Sequence edits to a minibinder against an actinomycete ester cyclase

The target was an ester cyclase from Actinomycetes.

Target sequence: MFPMTEPLGPAEVVEAINGARRVGDFDAALAYIAVESLDQGERVTREDWRRKWEAMRSGVEGLEITTEGSVVSGDWVANRYTVRGAHTGDFFGQAPTGRDFAITGMDMVRVRDGQLVEHWMVAEGL

Starting binder: VDILRTMRRTLRALQRFARSSDPNLRRRAKPMLVMLRRQRRDYLYARRRGVDTDWFELLSYLYL

Predicted complex (target, then binder):
């Protein structure tokens, strides 16, 4: 055992968040998010992240996020994933469109001290 | 407005990644830039033509 334990790296943090979100344990997922972080360049809180995840879960029937590949570089991990589901519920004030979708998304996540501090994302349009 | 401002901030960040000394970050930033530029172009076309933009606005909130 090393005398000093290093925090989880970027890939492990993202996987921990995703694993906790998958089973609906948002408290566990938020432990891997810094108290304040940058999401698409905006300063956000843990409650903002929880609100987004709750909206996704309630607004998208059959929500499924599959990691297709990851590349770690320093404090960053770049992920590519497929997001599937049906937009059948209200989502941030957007009335349900009824659309089934399967889209590619890509993000860059920065991690410090075992916590997500910065997140940038783009997603494919349909 | 908010979606276009968010797209601009994201473009700037991805351009910074594309100039990184780390080839892995550069390699991943390229397809993200392509996707973002296409998404922005398609959004502006839809908005200008009065076509339904609800899907594009939904995508601006669909973060992982």
């Amino acid at each position: 055992m090393f005398p000093m334990t290093e925090p989880l790296g970027p890939a492990e943090v993202v996987e921990a968040i995703n694993g906790a979100r998958r089973v609906g344990d948002f408290d566990a997922a938020l432990a891997y998010i810094a108290v304040e972080s940058l999401d698409q360049g905006e300063r956000v809180t843990r409650e903002d992240w929880r609100r987004k995840w709750e909206a996704m879960r309630s607004g998208v029937e059959g929500l499924e996020i599959t990691t297709e590949g990851s590349v770690v570089s320093g404090d960053w991990v770049a992920n590519r994933y497929t997001v599937r589901g049906a937009h059948t519920g209200d989502f941030f004030g957007q009335a349900p469109t009824g659309r089934d979708f399967a889209i590619t998304g890509m993000d860059m996540v920065r991690v410090r001290d075992g916590q997500l501090v910065e997140h940038w994302m783009v997603a494919e349009g349909l | 407005v908010d979606i276009l401002r968010t797209m601009r901030r994201t473009l700037r960040a991805l351009q910074r990644f594309a100039r990184s000394s780390d080839p892995n970050l550069r390699r991943r930033a390229k397809p993200m830039l392509v996707m973002l530029r296409r998404q922005r172009r398609d959004y502006l076309y839809a908005r200008r033509r009065g076509v339904d933009t609800d899907w594009f606005e939904l995508l601006s909130y669909l973060y992982l």

All structures and effects on binding described here were predicted computationally, and none was measured in a laboratory.

Variant 1. Thr10Ser/Leu59Phe edited the starting binder. In helix 1, Thr10 had hydrogen-bonded to target Gln40 and rested against Trp120; in helix 3, Leu59 had grazed target Ile103, Met121, Glu124 and Gly125. The variant ranked far lower and could not be placed reliably. Losing threonine's methyl group or accommodating a rigid ring may have been responsible.

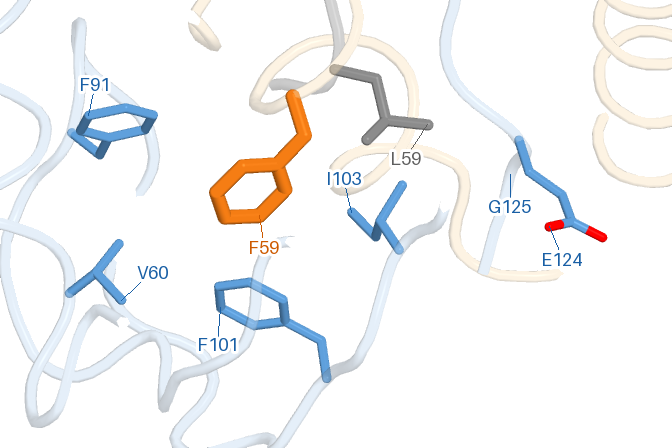
Leu59Phe near target Phe91, Phe101 and Ile103, with the old side chain gray, the new one orange and target residues blue. Throughout, dashed lines are the polar contacts of just the one model drawn; a bond that most other predictions lack is treated as absent in the text.

Variant 2. Met32His/Leu58Met/Tyr63Phe altered Met32 in helix 2, which lay across target Met106, Asp107, Met108 and Val122; Leu58 in helix 3, against target His87 and Phe91; and Tyr63 in the C-terminal tail, against target Gln40, Lys52, His119 and Met121. By the model, binding became much less likely than for the start. No dependable pose emerged, though polar histidine plausibly suited the largely hydrophobic strand surface poorly.

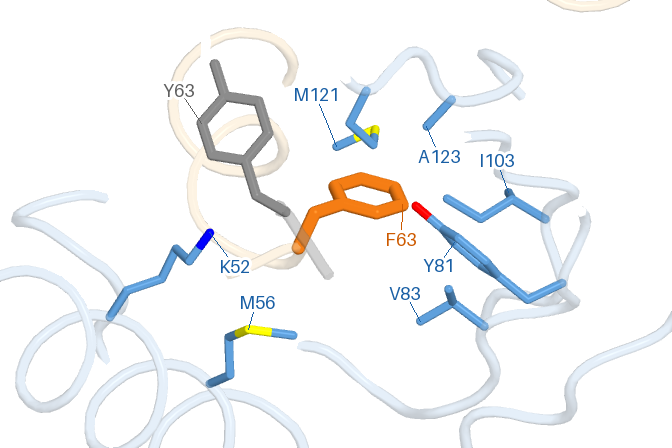
Tyr63Phe, laid onto the earlier design's pose, near target Lys52, Tyr81 and Met121.

Variant 3. Asn24Val/Met35Ile/Tyr61Arg changed two helix 2 residues and one in helix 3. Asn24 had touched target Val71, Met35 target Thr104, Met106 and Val122 through Glu124, and Tyr61 target Phe92. The variant ranked higher and became the running best. Val24 added target Ser73, Ile35 kept Met106, Val122 and Glu124, and Arg61 reached both Phe91 and Phe92. The binder's Leu25, Met32 and Leu62 also gained hydrophobic partners, suggesting closer overall seating that no single edit could be credited with.

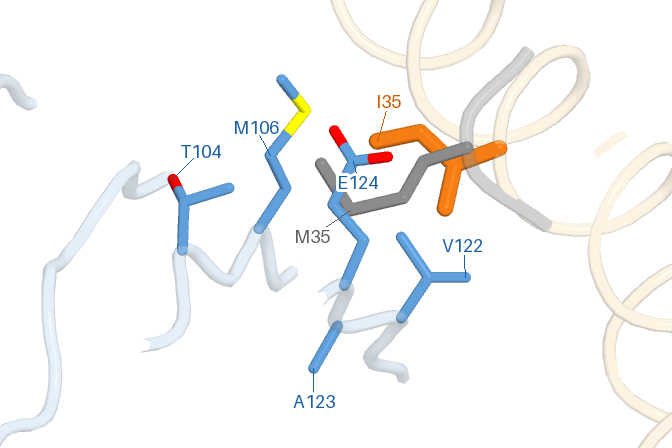
Met35Ile beside target Met106, Val122 and Glu124.

Variant 4. Arg28Gln/Tyr63Gly replaced Arg28 in helix 2, which touched target Val71 and Ala78, and Tyr63, which by then hydrogen-bonded to target Asp39 and Lys52 and contacted His119 and Met121. The edits were predicted to stabilize the complex, and both were carried into the running best. Gln28 lay against target Ala78, Met106 and Met108, its neutral amide bonding to the backbone of Asn79 and Asp107. The backbones of Gly63 and Leu62 bonded to target Arg21 and Tyr81, respectively, and Leu64 reached target Val14. Removing the ring probably let the tail settle differently.

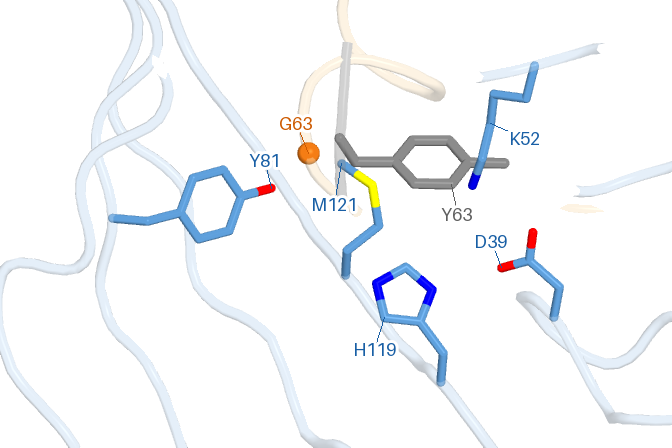
Tyr63Gly among target Asp39, Lys52, His119 and Met121.

Variant 5. Trp55Pro/Leu59Glu/Leu62Val edited helix 3 and the tail. All three original residues touched target Ile103, with Trp55 also on Phe101, Leu59 on Ala123 and Glu124, and Leu62 on Phe91 and Phe101. This variant ranked below the running best. Pro55 had no persistent contact, Glu59 left target Ile103 while bonding to the Gly125 backbone, and Val62 traded target Phe101 for Val83. Reduced hydrophobic coverage and proline's strain on a helix were plausible causes.

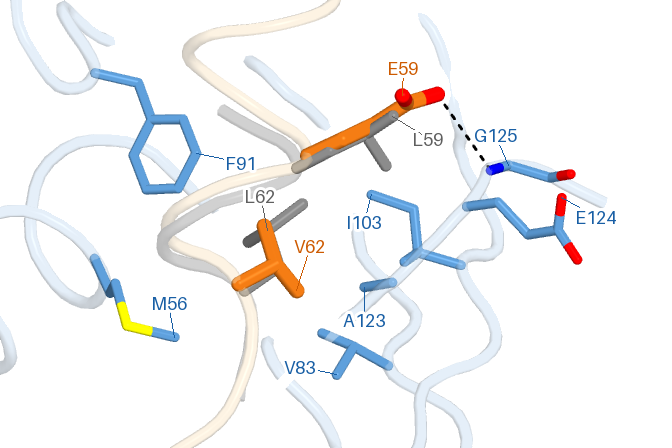
Leu62Val and Leu59Glu near target Val83, Phe91, Ile103 and Gly125.

Variant 6. Leu14Thr/Leu25Val/Ala29Asn changed residues facing target Met108. Leu14 in helix 1 brushed it and Val122; in helix 2, Leu25 pressed against it and Trp76, while Ala29 only skimmed it. Strong destabilization was predicted, and the model found no convincing pose. Shorter or more polar side chains presumably covered this hydrophobic patch less well.

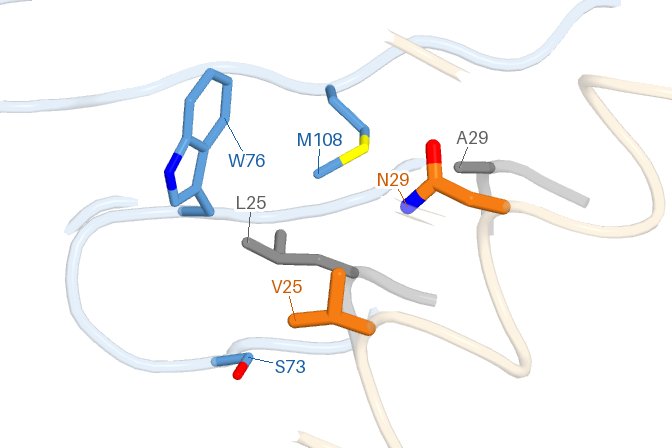
Leu25Val and Ala29Asn near target Ser73, Trp76 and Met108.

Variant 7. Leu14Tyr/Ala29Met enlarged the two binder residues that lightly touched target Met108. The model rated the variant less likely to bind. Tyr14 nevertheless hydrogen-bonded to target Gln40 and the Met121 backbone and met Trp120, while Met29 packed against Met108. These added contacts did not explain the decline.

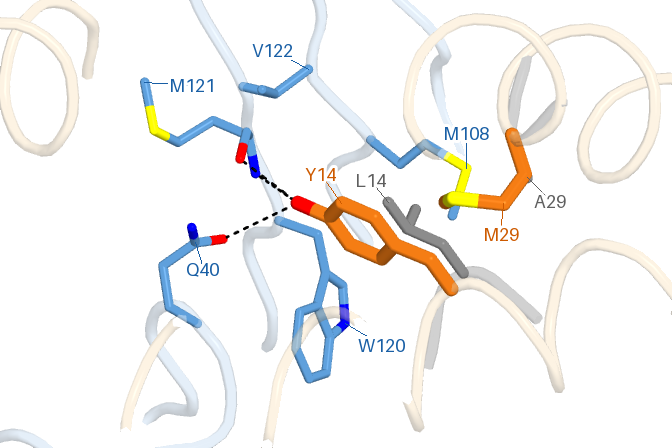
Leu14Tyr and Ala29Met near target Gln40, Met108, Trp120 and Met121.

Variant 8. Leu25Glu/Ile35Val/Leu59Lys replaced Leu25, on target Trp76 and Met108; Ile35, on target Val122 and Glu124; and Leu59, on target Ile103, Ala123 and Glu124. The ranking fell sharply. Glu25 kept its partners and hydrogen-bonded to Trp76, Val35 added target Met106, and Lys59 retained only Ile103. Placing charges against hydrophobic surfaces may have cost more than the hydrogen bond returned.

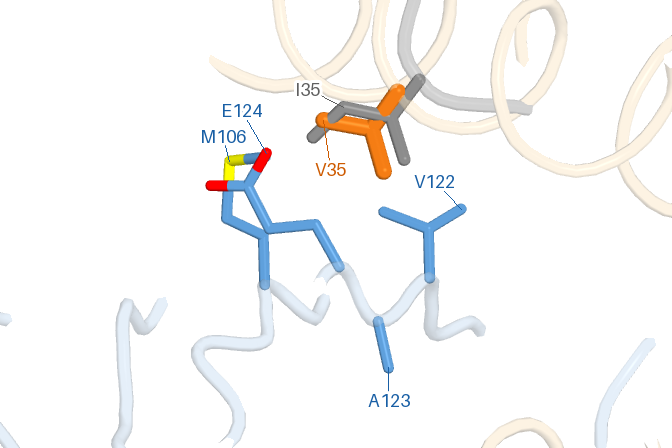
Ile35Val beside target Met106, Val122 and Glu124.

Variant 9. Leu25Val/Gln28Leu edited the leucine on target Trp76 and Met108 and the glutamine bonded to the target's Asn79 and Asp107 backbone. Predicted binding became far less likely. Val25 scarcely reached its partners, and Leu28 touched target Val71, Ala78 and Met108 but could form no side-chain hydrogen bonds. Helix 2 had probably lost both packing and a polar anchor.

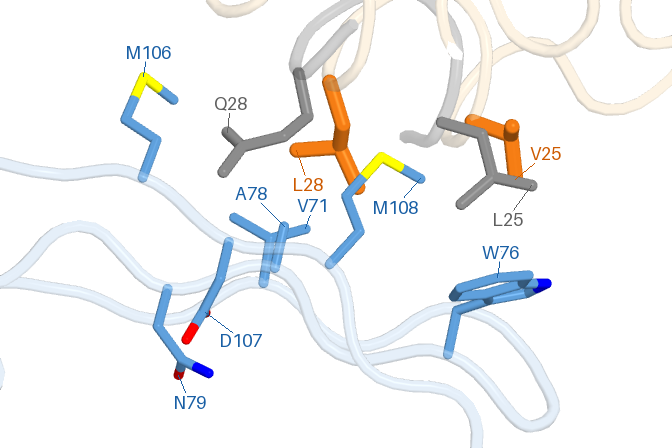
Gln28Leu and Leu25Val near target Trp76, Asn79, Asp107 and Met108.

Variant 10. Ala29Trp/Arg38Ala/Gly63Trp changed Ala29, beside target Met108; Arg38 in helix 2, salt-bridged to target Glu124; and Gly63, bonded to target Arg21. The variant ranked far below the running best. Trp29 contacted target Trp76, Met108 and Trp120, and Trp63 met His119 and Met121, but the salt bridge and the Arg21 bond disappeared. The binder's Val24, Leu25 and Gln28 each lost a contact, suggesting that added bulk displaced helix 2.

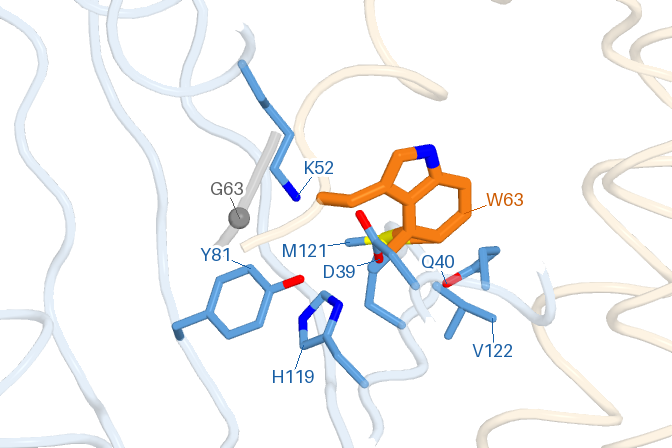
Gly63Trp near target Lys52, His119 and Met121.

Variant 11. Leu59Lys/Gly63Val again replaced the leucine on target Ile103, Ala123 and Glu124, together with the glycine bonded to target Arg21. The pair was predicted to destabilize the complex. Lys59 kept only Ile103, and Val63 touched target Met121. The tail lost its bonds to target Arg21 and Tyr81 and its contact with Val14, perhaps because valine restricted its backbone.

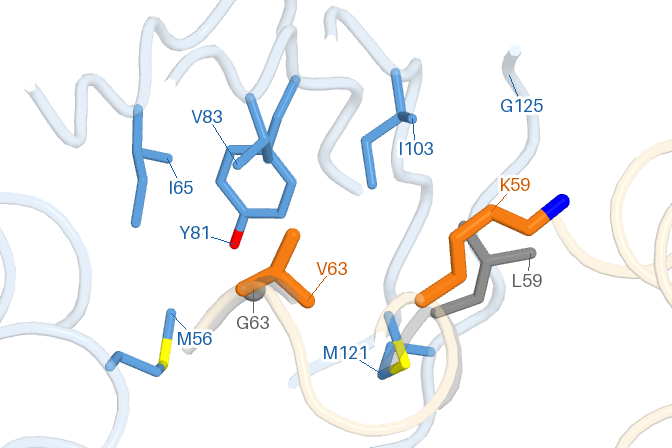
Gly63Val and Leu59Lys near target Tyr81, Ile103 and Met121.

Variant 12. Leu14Lys/Ala29Glu/Arg38Lys put charges at the two positions skimming target Met108 and exchanged the arginine paired with target Glu124. By the model, this variant was much less likely to bind. Lys38 preserved the salt bridge, but Lys14 and Glu29 made no lasting contact. Helix 1 shifted its contacts, with Thr6 leaving target Gln40 and Arg16 reaching target Trp76 and Glu118. Charges beside the hydrophobic patch were the likelier cause.

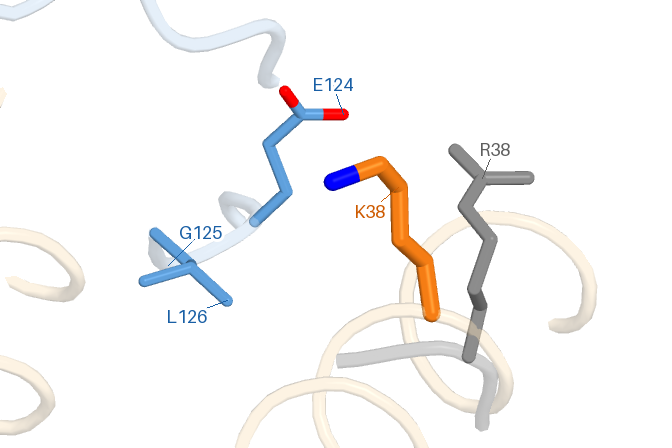
Arg38Lys near target Glu124, with the old binder laid onto the new pose.

Variant 13. Leu62Arg/Leu64Tyr edited the tail. Leu62 had contacted target Phe91, Phe101 and Ile103, and Leu64 target Val14, Ile17 and His119, while their backbones bonded to target Tyr81 and Lys52, respectively. A lower ranking followed. Arg62 found no steady partner, Tyr64 merely brushed target Ile103 and Ala123, and Gly63 lost its bond. The larger, more polar residues apparently dislodged the tail.

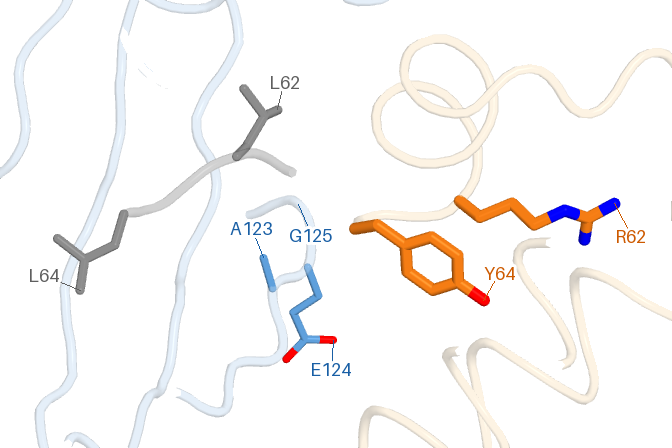
Leu64Tyr and Leu62Arg near target Ala123, Glu124 and Gly125, with the old binder laid onto the new pose.

Variant 14. Leu25Met/Asp54Met replaced Leu25, on target Trp76 and Met108, and Asp54 in helix 3, on target Gln94. The ranking was essentially unchanged, and the edits were not carried forward. Both methionines kept the same partners. At position 25, methionine probably supplied reach and hydrophobicity similar to leucine's.

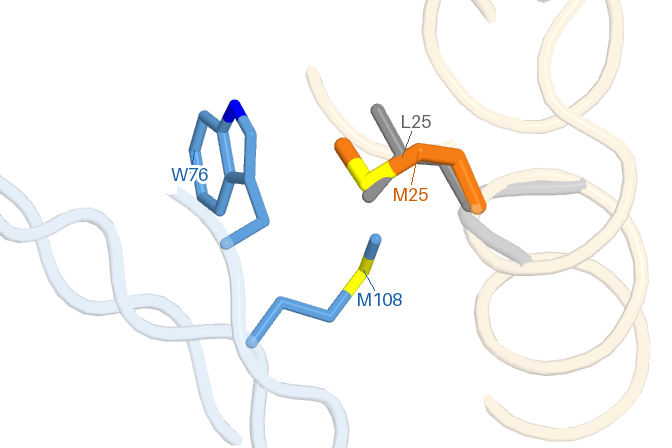
Leu25Met against target Trp76 and Met108.

Variant 15. Leu58Val/Leu64Gly shortened Leu58, on target His87 and Phe91, and Leu64, on target Val14, Ile17 and His119. The model predicted a less stable complex. Val58 exchanged His87 for target Gln94. Gly64 took over the backbone bonds to target Arg21 and Tyr81 from the preceding residues, which probably did not compensate for the lost leucine packing.

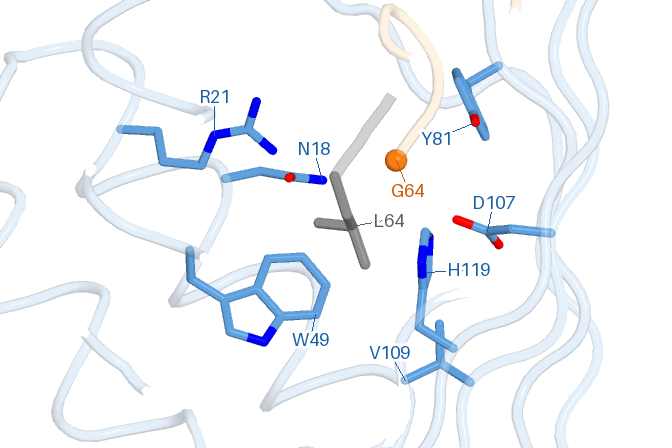
Leu64Gly near target Arg21, Tyr81 and His119.

Variant 16. Asp22Lys/Leu58Ser changed Asp22, which hydrogen-bonded to target Ser73 from the loop before helix 2, and Leu58, on target His87 and Phe91. The variant ranked much lower. Lys22 formed a salt bridge with target Asp75, and Ser58 kept only Phe91. The binder's Leu25, Arg38 and Trp55 also lost contacts, suggesting a disturbance beyond the edited sites.

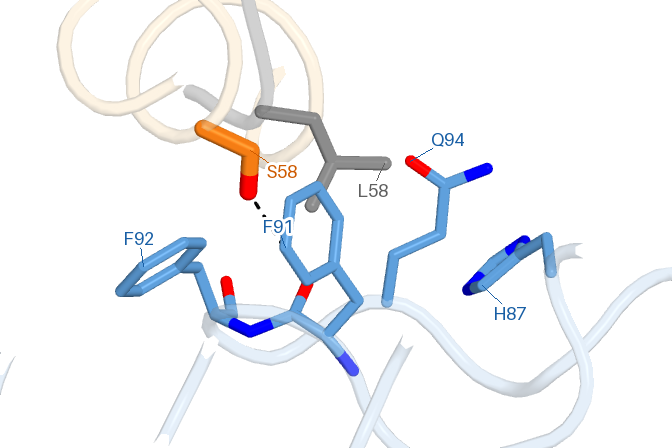
Leu58Ser near target His87, Phe91 and Phe92.

Variant 17. Thr6Ile/Trp55Ile/Leu62Asn replaced Thr6 in helix 1, on target Gln40, along with Trp55 and Leu62, which shared target Phe101 and Ile103. A large loss of stability was predicted. Ile6 hardly touched Gln40, Ile55 lay against target His87, Phe91 and Phe101, and Asn62 moved to target Phe92, losing the Tyr81 bond. Helix 3 appeared to have repacked less favorably after losing two large hydrophobic groups.

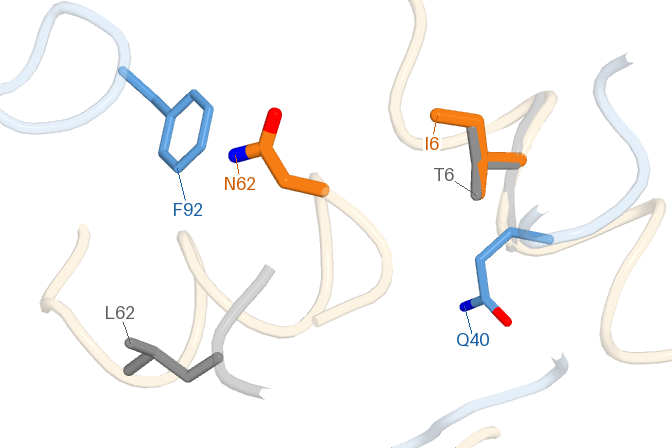
Leu62Asn and Thr6Ile with target Phe92 and Gln40, the old binder laid onto the new pose.

Variant 18. Met32Tyr/Gly63Gln edited Met32, which spanned target Met106, Asp107, Met108, Met121 and Val122, and Gly63, bonded to target Arg21. The model judged binding far less likely. Tyr32 kept only Met106 and Val122, while Gln63 lost the bond and contacted target Lys52, His119 and Met121. Neighboring helix 2 contacts also disappeared. As with histidine earlier, a ring may have fitted position 32 less well than flexible methionine.

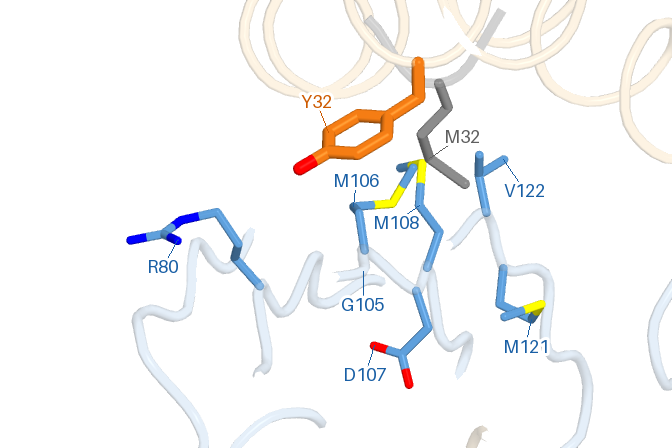
Met32Tyr near target Met106, Met108, Met121 and Val122.

The best design overall was variant 4, carrying Asn24Val/Arg28Gln/Met35Ile/Tyr61Arg/Tyr63Gly. It ranked far higher than the start, and its interface was predicted with confidence.

Final binder: VDILRTMRRTLRALQRFARSSDPVLRRQAKPMLVILRRQRRDYLYARRRGVDTDWFELLSRLGL

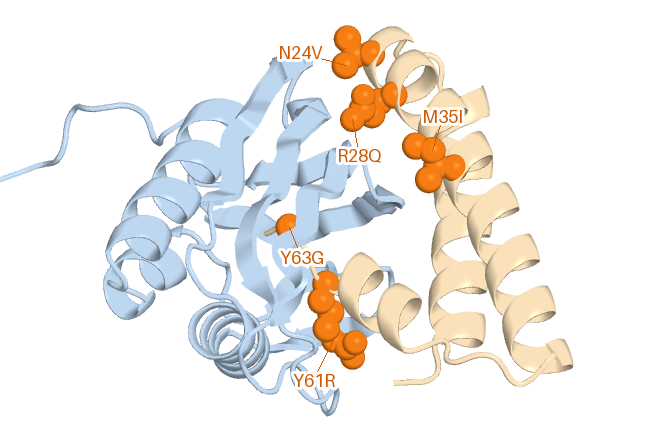
The final complex, with the target pale blue, the binder pale orange and side chains that differ from the start as orange spheres.

Because edits always came in groups, preferences at individual positions remained inferences. The predictions favored hydrophobic coverage of the target's strands around Trp76, Met106, Met108, Trp120 and Val122, supplied by binder Phe17, leucine or methionine at 25, flexible Met32 and Ile35. Polar anchors accompanied this packing: Gln28 to the target backbone, Asp22 to target Ser73, and Arg9 and Arg38 to target Glu42 and Glu124. A second patch, around target Phe91, Phe101 and Ile103, favored the large hydrophobic binder residues Trp55, Leu58, Leu59 and Leu62. In the tail, glycine at 63 was preferred, allowing backbone hydrogen bonds while Leu64 reached target Val14 and Ile17. The predictions argued against charges on the hydrophobic patches, shortened leucines, rings at 32, and added bulk at 14, 29 or 63, even where those edits created new contacts.